The target was a PaaI family thioesterase from Bacillota, possibly a single domain of the protein.

Target sequence: MEISRELFDRLVDLRRTTNRFMIEAGIEITEAEEGTATTKLVTSEQKHQNPQGVVQGGVLMTMADAAMATALVSFNDAVATVDMNYHFLGAVHSGDTVICRATIIKAGRKVVVTEAMLYVEERLIGRATATFLRSGRKMIEE

Starting nanobody (VHH), numbered sequentially along the chain: QVQLVESGGGLVQVGGSLRLSCVVSGSIFEDYTVGWYRQAPGKRREMVADITASGYTRYAGSVKGRFTISRDNAKKTSYLQMNNVKPEDTGVYYCRLFGASTYWGQGTQVTVSS

Backbone model:
């Protein structure tokens, strides 16, 4: 890892504390290492249920985007999501705890490709890939 | 019940080679990313290499070109081949499974002597 562990921890903490949409949805970053990250969501009827009585798909995509973006914080680089492909593989009901595991597949100078797998307990309920563009602008100047 | 057992650690001379193994017991392996991490005395654990279920590999800059990670799904085993070792490679090496759950092994000591 090219950055210090202290800077890495600050970058993870920055994501935990300043992403207002993630916080409002109840999405937590529970694990981060160089190139991997985990987000967790305890779903609720009040916050996450769609009109059909199941968990809103956009919330699942949000926690995947957050995990994949966190997996690459060691670059200390502002990134933009270029695309995301998400497959909904199983239903999620209010009260389920969703775990999202994100991993970098390939990292270049400008482009980072990531994947994420989403689970309720041990059951795979979603799978995503995303491409991020590195801006060259540091998230934390030091 | 899932257990990860690292082996192959020990004393190795600077410039030498060592191969670490991580054997996974239980029914899981193929759908997990396998990672190798190390911790030197007084330092935090750091990523060394990982290999995804589909076979993509990543390496820390300090080991790239010297270490090779591989996996054998039939044996539920990951290998870390350490070539041209340096004093800074000294530490406890841990195997990690990252997937539906996260699992860590107990670690194996690698000591590089001059």
């Amino acid at each position: 890892m090219e950055i210090s562990r202290e800077l890495f921890d600050r970058l993870v903490d920055l994501r935990r504390t300043t992403n207002r949409f993630m916080i409002e949805a109840g999405i937590e970053i529970t694990e981060a290492e160089e190139g991997t990250a985990t987000t967790k969501l305890v779903t609720s009827e009040q916050k996450h249920q769609n009109p059909q009585g199941v968990v809103q798909g956009g919330v699942l995509m949000t926690m995947a985007d957050a995990a994949m973006a966190t997996a690459l914080v060691s670059f200390n680089d502002a990134v933009a999501t270029v695309d995301m492909n998400y497959h909904f593989l199983g239903a999620v009901h209010s009260g389920d705890t969703v775990i999202c595991r994100a991993t970098i597949i390939k990292a270049g100078r400008k482009v980072v490709v990531t994947e994420a797998m989403l689970y309720v307990e041990e059951r795979l309920i979603g799978r995503a890939t995303a491409t991020f563009l590195r801006s060259g602008r540091k998230m934390i100047e030091e | 019940q899932v257990q990860l057992v690292e082996s192959g650690g020990g004393l190795v001379q600077v410039g030498g080679s060592l191969r670490l193994s991580c054997v996974v017991s239980g029914s899981i392996f193929e759908d997990y990313t396998v990672g190798w991490y190390r911790q030197a005395p007084g330092k935090r654990r750091e990523m060394v290499a990982d290999i995804t279920a589909s076979g993509y590999t990543r390496y820390a800059g300090s080991v790239k070109g010297r270490f090779t990670i591989s996996r054998d799904n039939a044996k539920k085993t990951s290998y870390l081949q350490m070539n041209n070792v340096k004093p800074e490679d000294t530490g406890v090496y841990y195997c990690r499974l990252f997937g539906a759950s996260t699992y860590w092994g107990q670690g194996t000591q690698v000591t590089v002597s001059s």

All structures and changes in binding described here were computed by prediction rather than measured.

With the T33A/F98V/G99S variant, binding was expected to fall sharply relative to the starting design, the initial reference. In the binder's CDR3, Phe98 had packed against target Thr36 and Arg101, whereas the smaller valine reached only Arg101. Ser99 kept the backbone hydrogen bond to target Arg101 and added a hydrogen bond to Glu122, while Ala33 in CDR1 lost a marginal contact with target Thr103. The binder shifted, gaining CDR1 contacts with target Tyr119 and Leu124 but losing framework contacts with Arg5, Asp9 and Glu33. No single mutation could be assigned the loss.

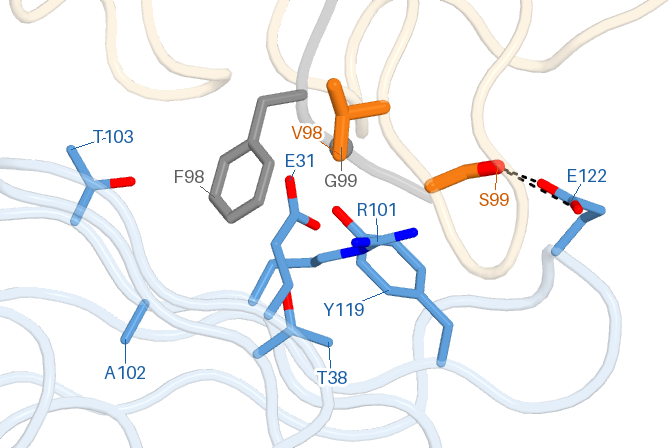
F98V/G99S near target Arg101, Tyr119 and Glu122, with old side chains in gray, new ones in orange and target residues in blue. Here and below, any dashes link polar atoms that lie close in one sampled model; the text counts only contacts that most of the models share.

If A100M/S101N/T102H were adopted, the reference was predicted to remain the better binder. In CDR3, Met100 extended the alanine's packing on target Tyr119 and Glu122 to Ile99 and Val120. His102 kept the threonine's hydrogen bonds to target Glu31 and Arg101 and also packed against both, while Asn101 stayed at the margin. The same CDR1 contacts appeared and the same framework contacts disappeared as in the previous variant, so a more extensive CDR3 interface was not sufficient.

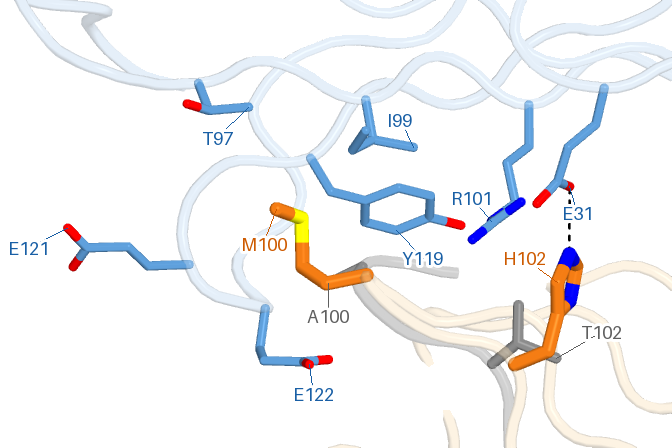
A100M/T102H near target Glu31, Ile99, Arg101 and Tyr119, with the old binder superimposed on the new pose.

Due to R58L/F98D/A100E, the modelled interaction was severely undermined, and no reliable binding arrangement was found. Leucine could not reproduce the hydrogen bond from CDR2 Arg58 to the backbone of target Glu34. The other two mutations replaced nonpolar CDR3 packing with carboxylates, one near target Glu122. Charge repulsion and lost packing were both plausible causes.

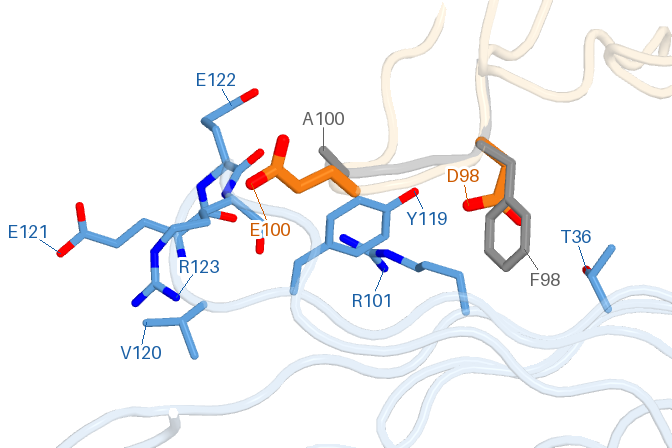
F98D/A100E near target Thr36, Arg101 and Glu122, with the variant superimposed on the earlier design's pose.

For T102I, predicted binding improved relative to the reference. In CDR3, Thr102 had hydrogen-bonded to target Glu31 and Arg101, and isoleucine packed against the same pair instead. Both charged side chains have nonpolar stems, which may have suited a compact hydrocarbon neighbor better than a hydroxyl group. This variant became the reference.

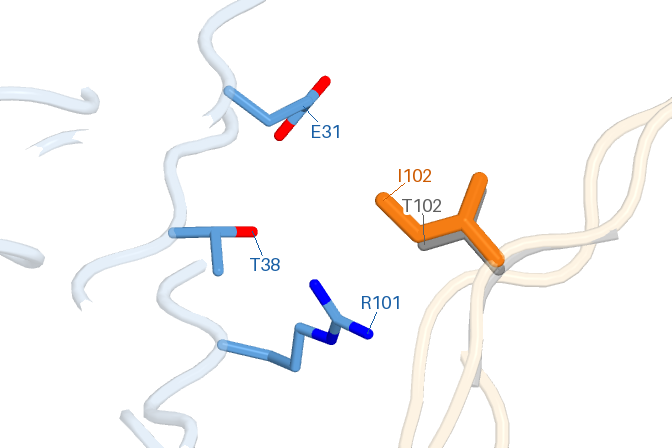
T102I beside target Glu31, Thr38 and Arg101.

The binder bearing G99H was predicted to underperform the reference by a wide margin. CDR3 His99 retained the backbone hydrogen bond to target Arg101 and added both packing and a hydrogen bond with Tyr119, so the contacts did not explain the decline. The loop may have needed glycine's small size or its unusual backbone freedom.

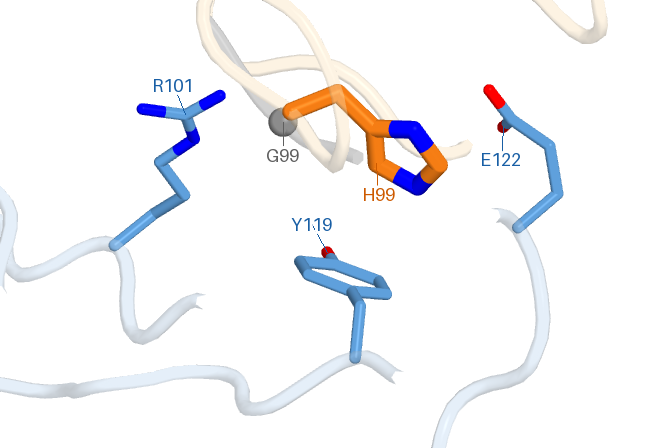
G99H among target Arg101, Tyr119 and Glu122.

Once R96Y was introduced, binding was expected to decrease. In the reference, Arg96 at the base of CDR3 formed a salt bridge with target Glu31 and a hydrogen bond with Thr36, whereas tyrosine made no stable contact. The binder gained CDR1 contacts but lost framework contacts with target Glu33 and the packing of Arg58 on target Ile104. A long, positively charged side chain appeared to suit this acidic patch better.

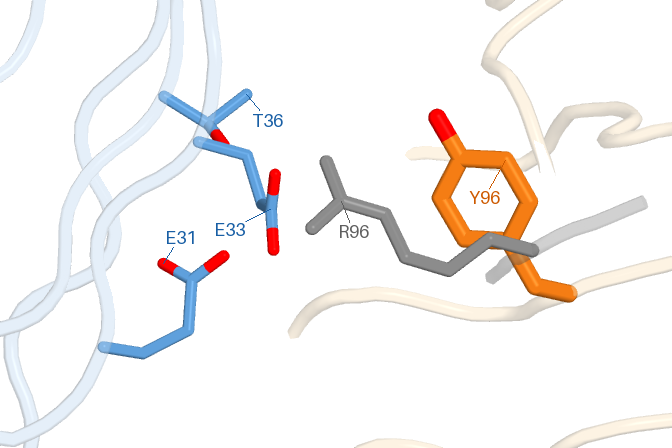
R96Y near target Glu31, Glu33 and Thr36.

If Y56H/F98Q/G99R went ahead, the reference was expected to keep its advantage. CDR2 His56 packed on target Ile105 as the tyrosine had, but CDR3 Gln98 kept only the Arg101 contact and lost Thr36. Arg99 retained its backbone hydrogen bond, packed on target Tyr119, and engaged Glu122 through a salt bridge and a hydrogen bond to its backbone. The binder nevertheless shifted, losing contacts with target Glu33 and Ile104. The new charge pair evidently did not offset the other changes.

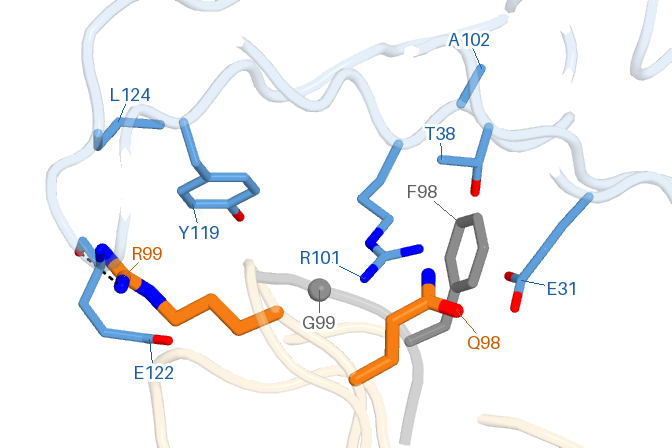
F98Q/G99R near target Arg101, Tyr119 and Glu122.

S54G left the modelled interaction essentially undisturbed. Neither serine nor glycine at this CDR2 position made a persistent contact with the target, suggesting that the serine hydroxyl had contributed little. The mutation was not carried forward.

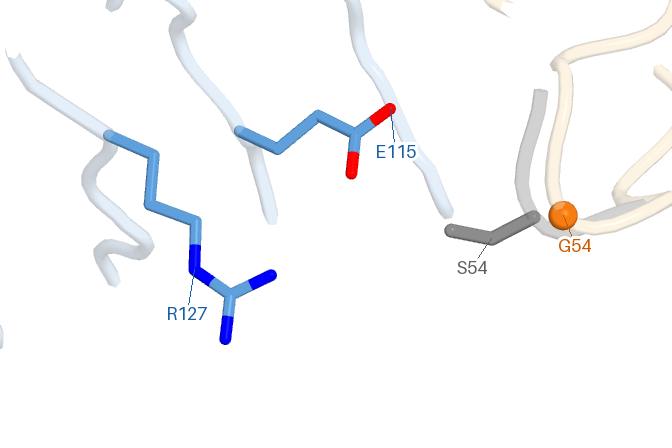
S54G near target Glu115 and Arg127.

For Y56K/T57G/R58I, predicted binding deteriorated relative to the reference. In CDR2, Lys56 only grazed target Ile105, against which the tyrosine ring had packed, and Gly57 lost a slight contact with the same residue. Ile58 packed on target Ile104 and Ile105 but could not replace the arginine's hydrogen bonds to the backbone of Glu34 and Ile104. Neither this packing nor a new hydrogen bond from binder Glu46 to the backbone of target Met1 appeared to compensate.

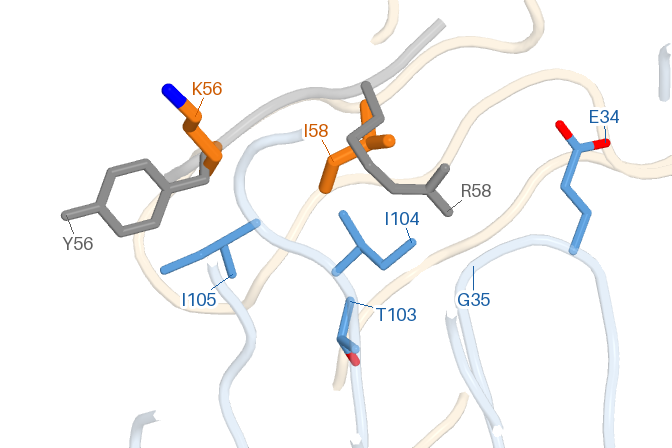
Y56K/R58I beside target Glu34, Ile104 and Ile105.

The binder bearing F98G/G99R/I102T was predicted to fall far short of the reference and could not be placed on the target with confidence. These CDR3 mutations removed the ring that covered target Thr36 and Arg101, put a large side chain in place of glycine, and reversed the earlier isoleucine gain. Each may have contributed.

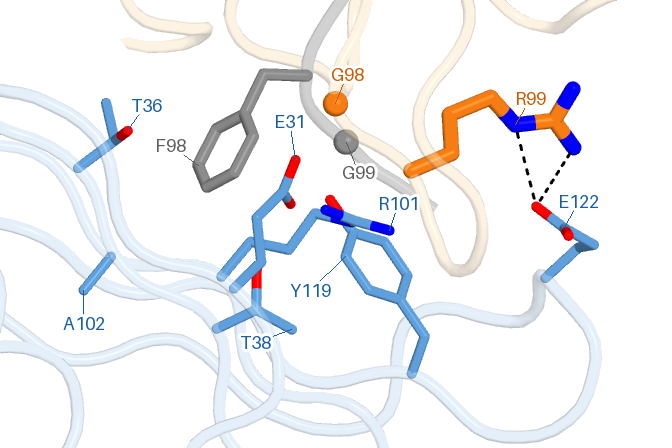
F98G/G99R near target Thr36, Arg101, Tyr119 and Glu122.

With S54T/F98W/S101N, binding was expected to increase relative to the reference. CDR2 Thr54 formed a hydrogen bond with target Glu115, where serine had made no lasting contact. CDR3 Trp98 preserved the packing on target Thr36 and Arg101 and extended it to Glu31, with which it also formed a hydrogen bond, as an indole can and a phenyl ring cannot. Binder Asn101 hydrogen-bonded to target Glu122, which serine had only brushed.

All three mutations thus paired a neutral donor with a target glutamate, although their individual contributions were not separated. CDR1 also gained contacts with target Tyr119, Glu122 and Leu124 as framework contacts with Arg5 and Glu33 receded, but similar exchanges had occurred in unsuccessful variants. This variant became the reference.

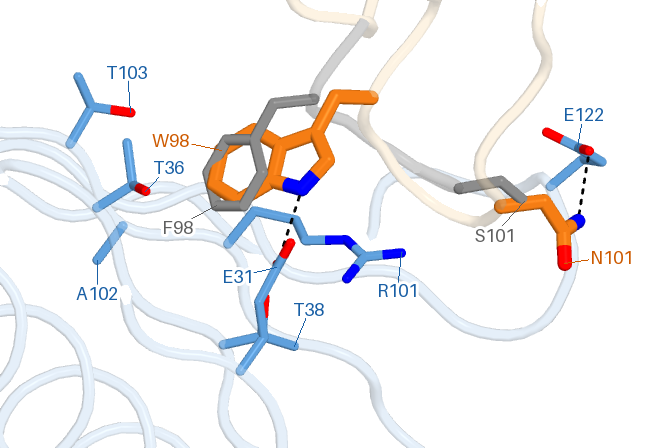
F98W/S101N beside target Glu31, Thr36, Arg101 and Glu122.

If I102W were added, the reference was predicted to be by far the better binder. CDR3 Ile102 now packed on target Arg101, whereas tryptophan packed on Glu31 instead, and binder Ile28 lost its contact with target Glu122. The indole was probably too bulky to take the isoleucine's place against the arginine.

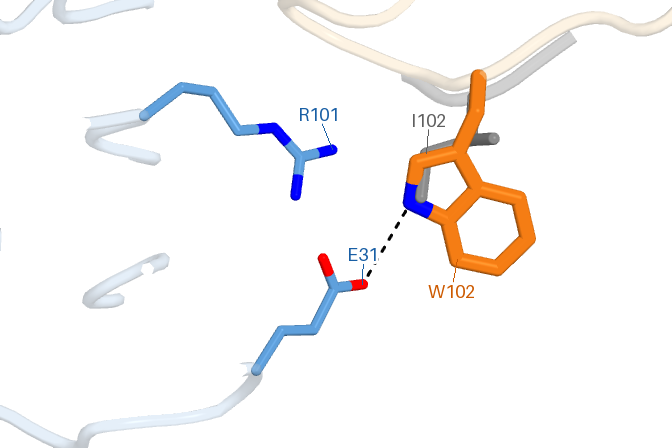
I102W beside target Glu31 and Arg101.

Due to G99D, the modelled interaction was greatly weakened, leaving no dependable bound structure. Glycine had supplied a backbone hydrogen bond from CDR3 to target Arg101. A carboxylate near target Glu122 may have been unfavorable, but variants with neutral or positive residues here had also declined, pointing more generally to poor tolerance of any side chain.

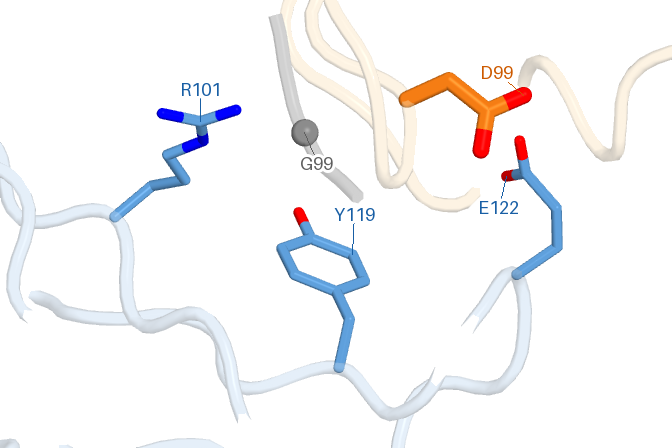
G99D near target Arg101, Tyr119 and Glu122, with the variant superimposed on the earlier design's pose.

For A53F, predicted binding declined relative to the reference. CDR2 Ala53 had made only slight contact with target Met117. Phenylalanine packed against that residue, but neighboring binder Thr52 lost its packing on target Thr103. The ring may have gained its contact at the cost of displacing the loop.

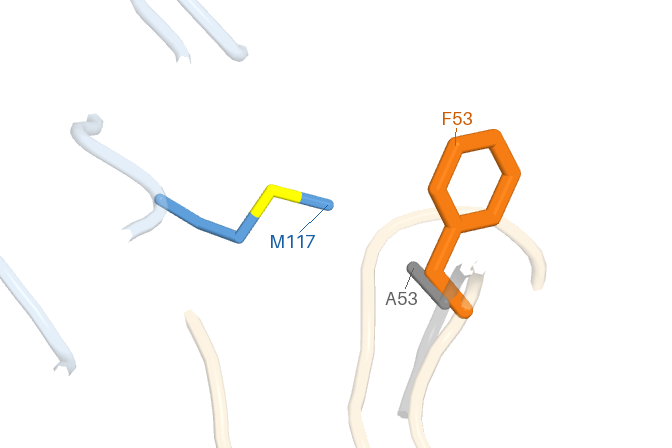
A53F beside target Met117.

The binder bearing D31E/G99S/Y103D was predicted to perform far below the reference, and its position on the target was uncertain. CDR1 Asp31 had packed on target Leu124 and made a backbone hydrogen bond to Tyr119, while CDR3 Tyr103 had hydrogen-bonded to target Glu122. Aspartate at position 103 replaced that donor with a like charge, and Gly99 was again lost. Whether the conservative D31E mutation mattered could not be determined.

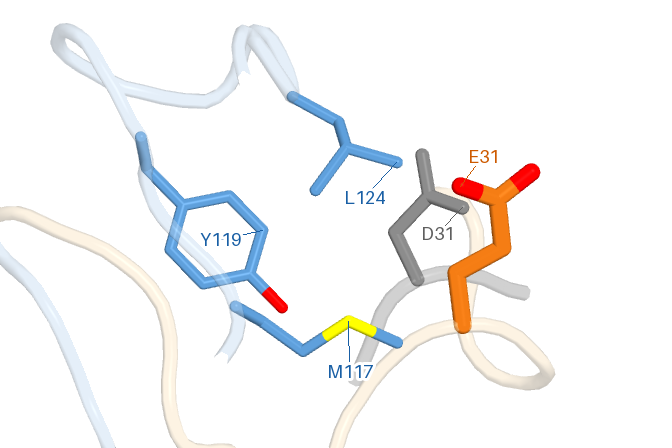
D31E near target Met117, Tyr119 and Leu124.

The best design overall carried S54T/F98W/S101N/T102I. It was predicted to bind far better than the starting nanobody, with a confidently modelled interface.

Final sequence: QVQLVESGGGLVQVGGSLRLSCVVSGSIFEDYTVGWYRQAPGKRREMVADITATGYTRYAGSVKGRFTISRDNAKKTSYLQMNNVKPEDTGVYYCRLWGANIYWGQGTQVTVSS

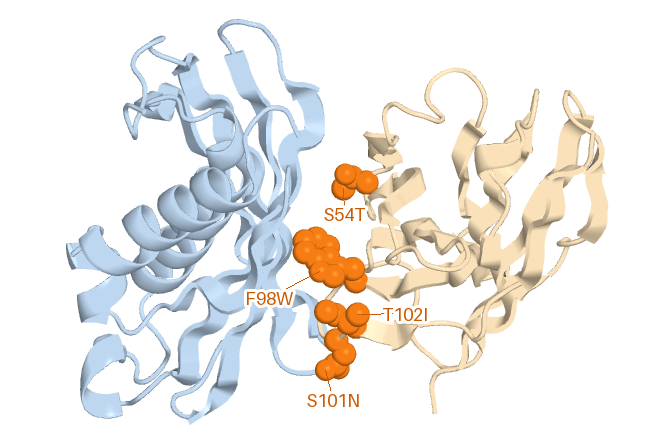
The whole final complex, with the target in pale blue, the binder in pale orange and side chains that differ from the start as orange spheres.

The predictions favored a binder whose CDR3 enclosed target Arg101 on a strand surface, using a large aromatic residue at position 98, glycine with its backbone hydrogen bond at 99, and a compact hydrophobic residue at 102. The surrounding target glutamates were met by neutral hydrogen-bonding groups: binder Trp98 for Glu31, Thr52 and Thr54 for Glu115, and Tyr32, Asn101 and Tyr103 for Glu122. Binder Ala100 and Asp31 covered the region around target Tyr119, while Tyr56 packed on target Ile105 and Arg58 bonded to the Glu34 backbone. Arginine was also preferred to tyrosine at binder position 96, although it made no stable contact in the final complex.

The predictions disfavored any tested side chain at binder position 99 and bulky rings at 53 or 102. Smaller residues at 98, loss of Arg58 and added acidic residues in CDR3 likewise accompanied weaker predicted binding, although these effects were not isolated. Additional contacts alone were not a reliable sign of improvement.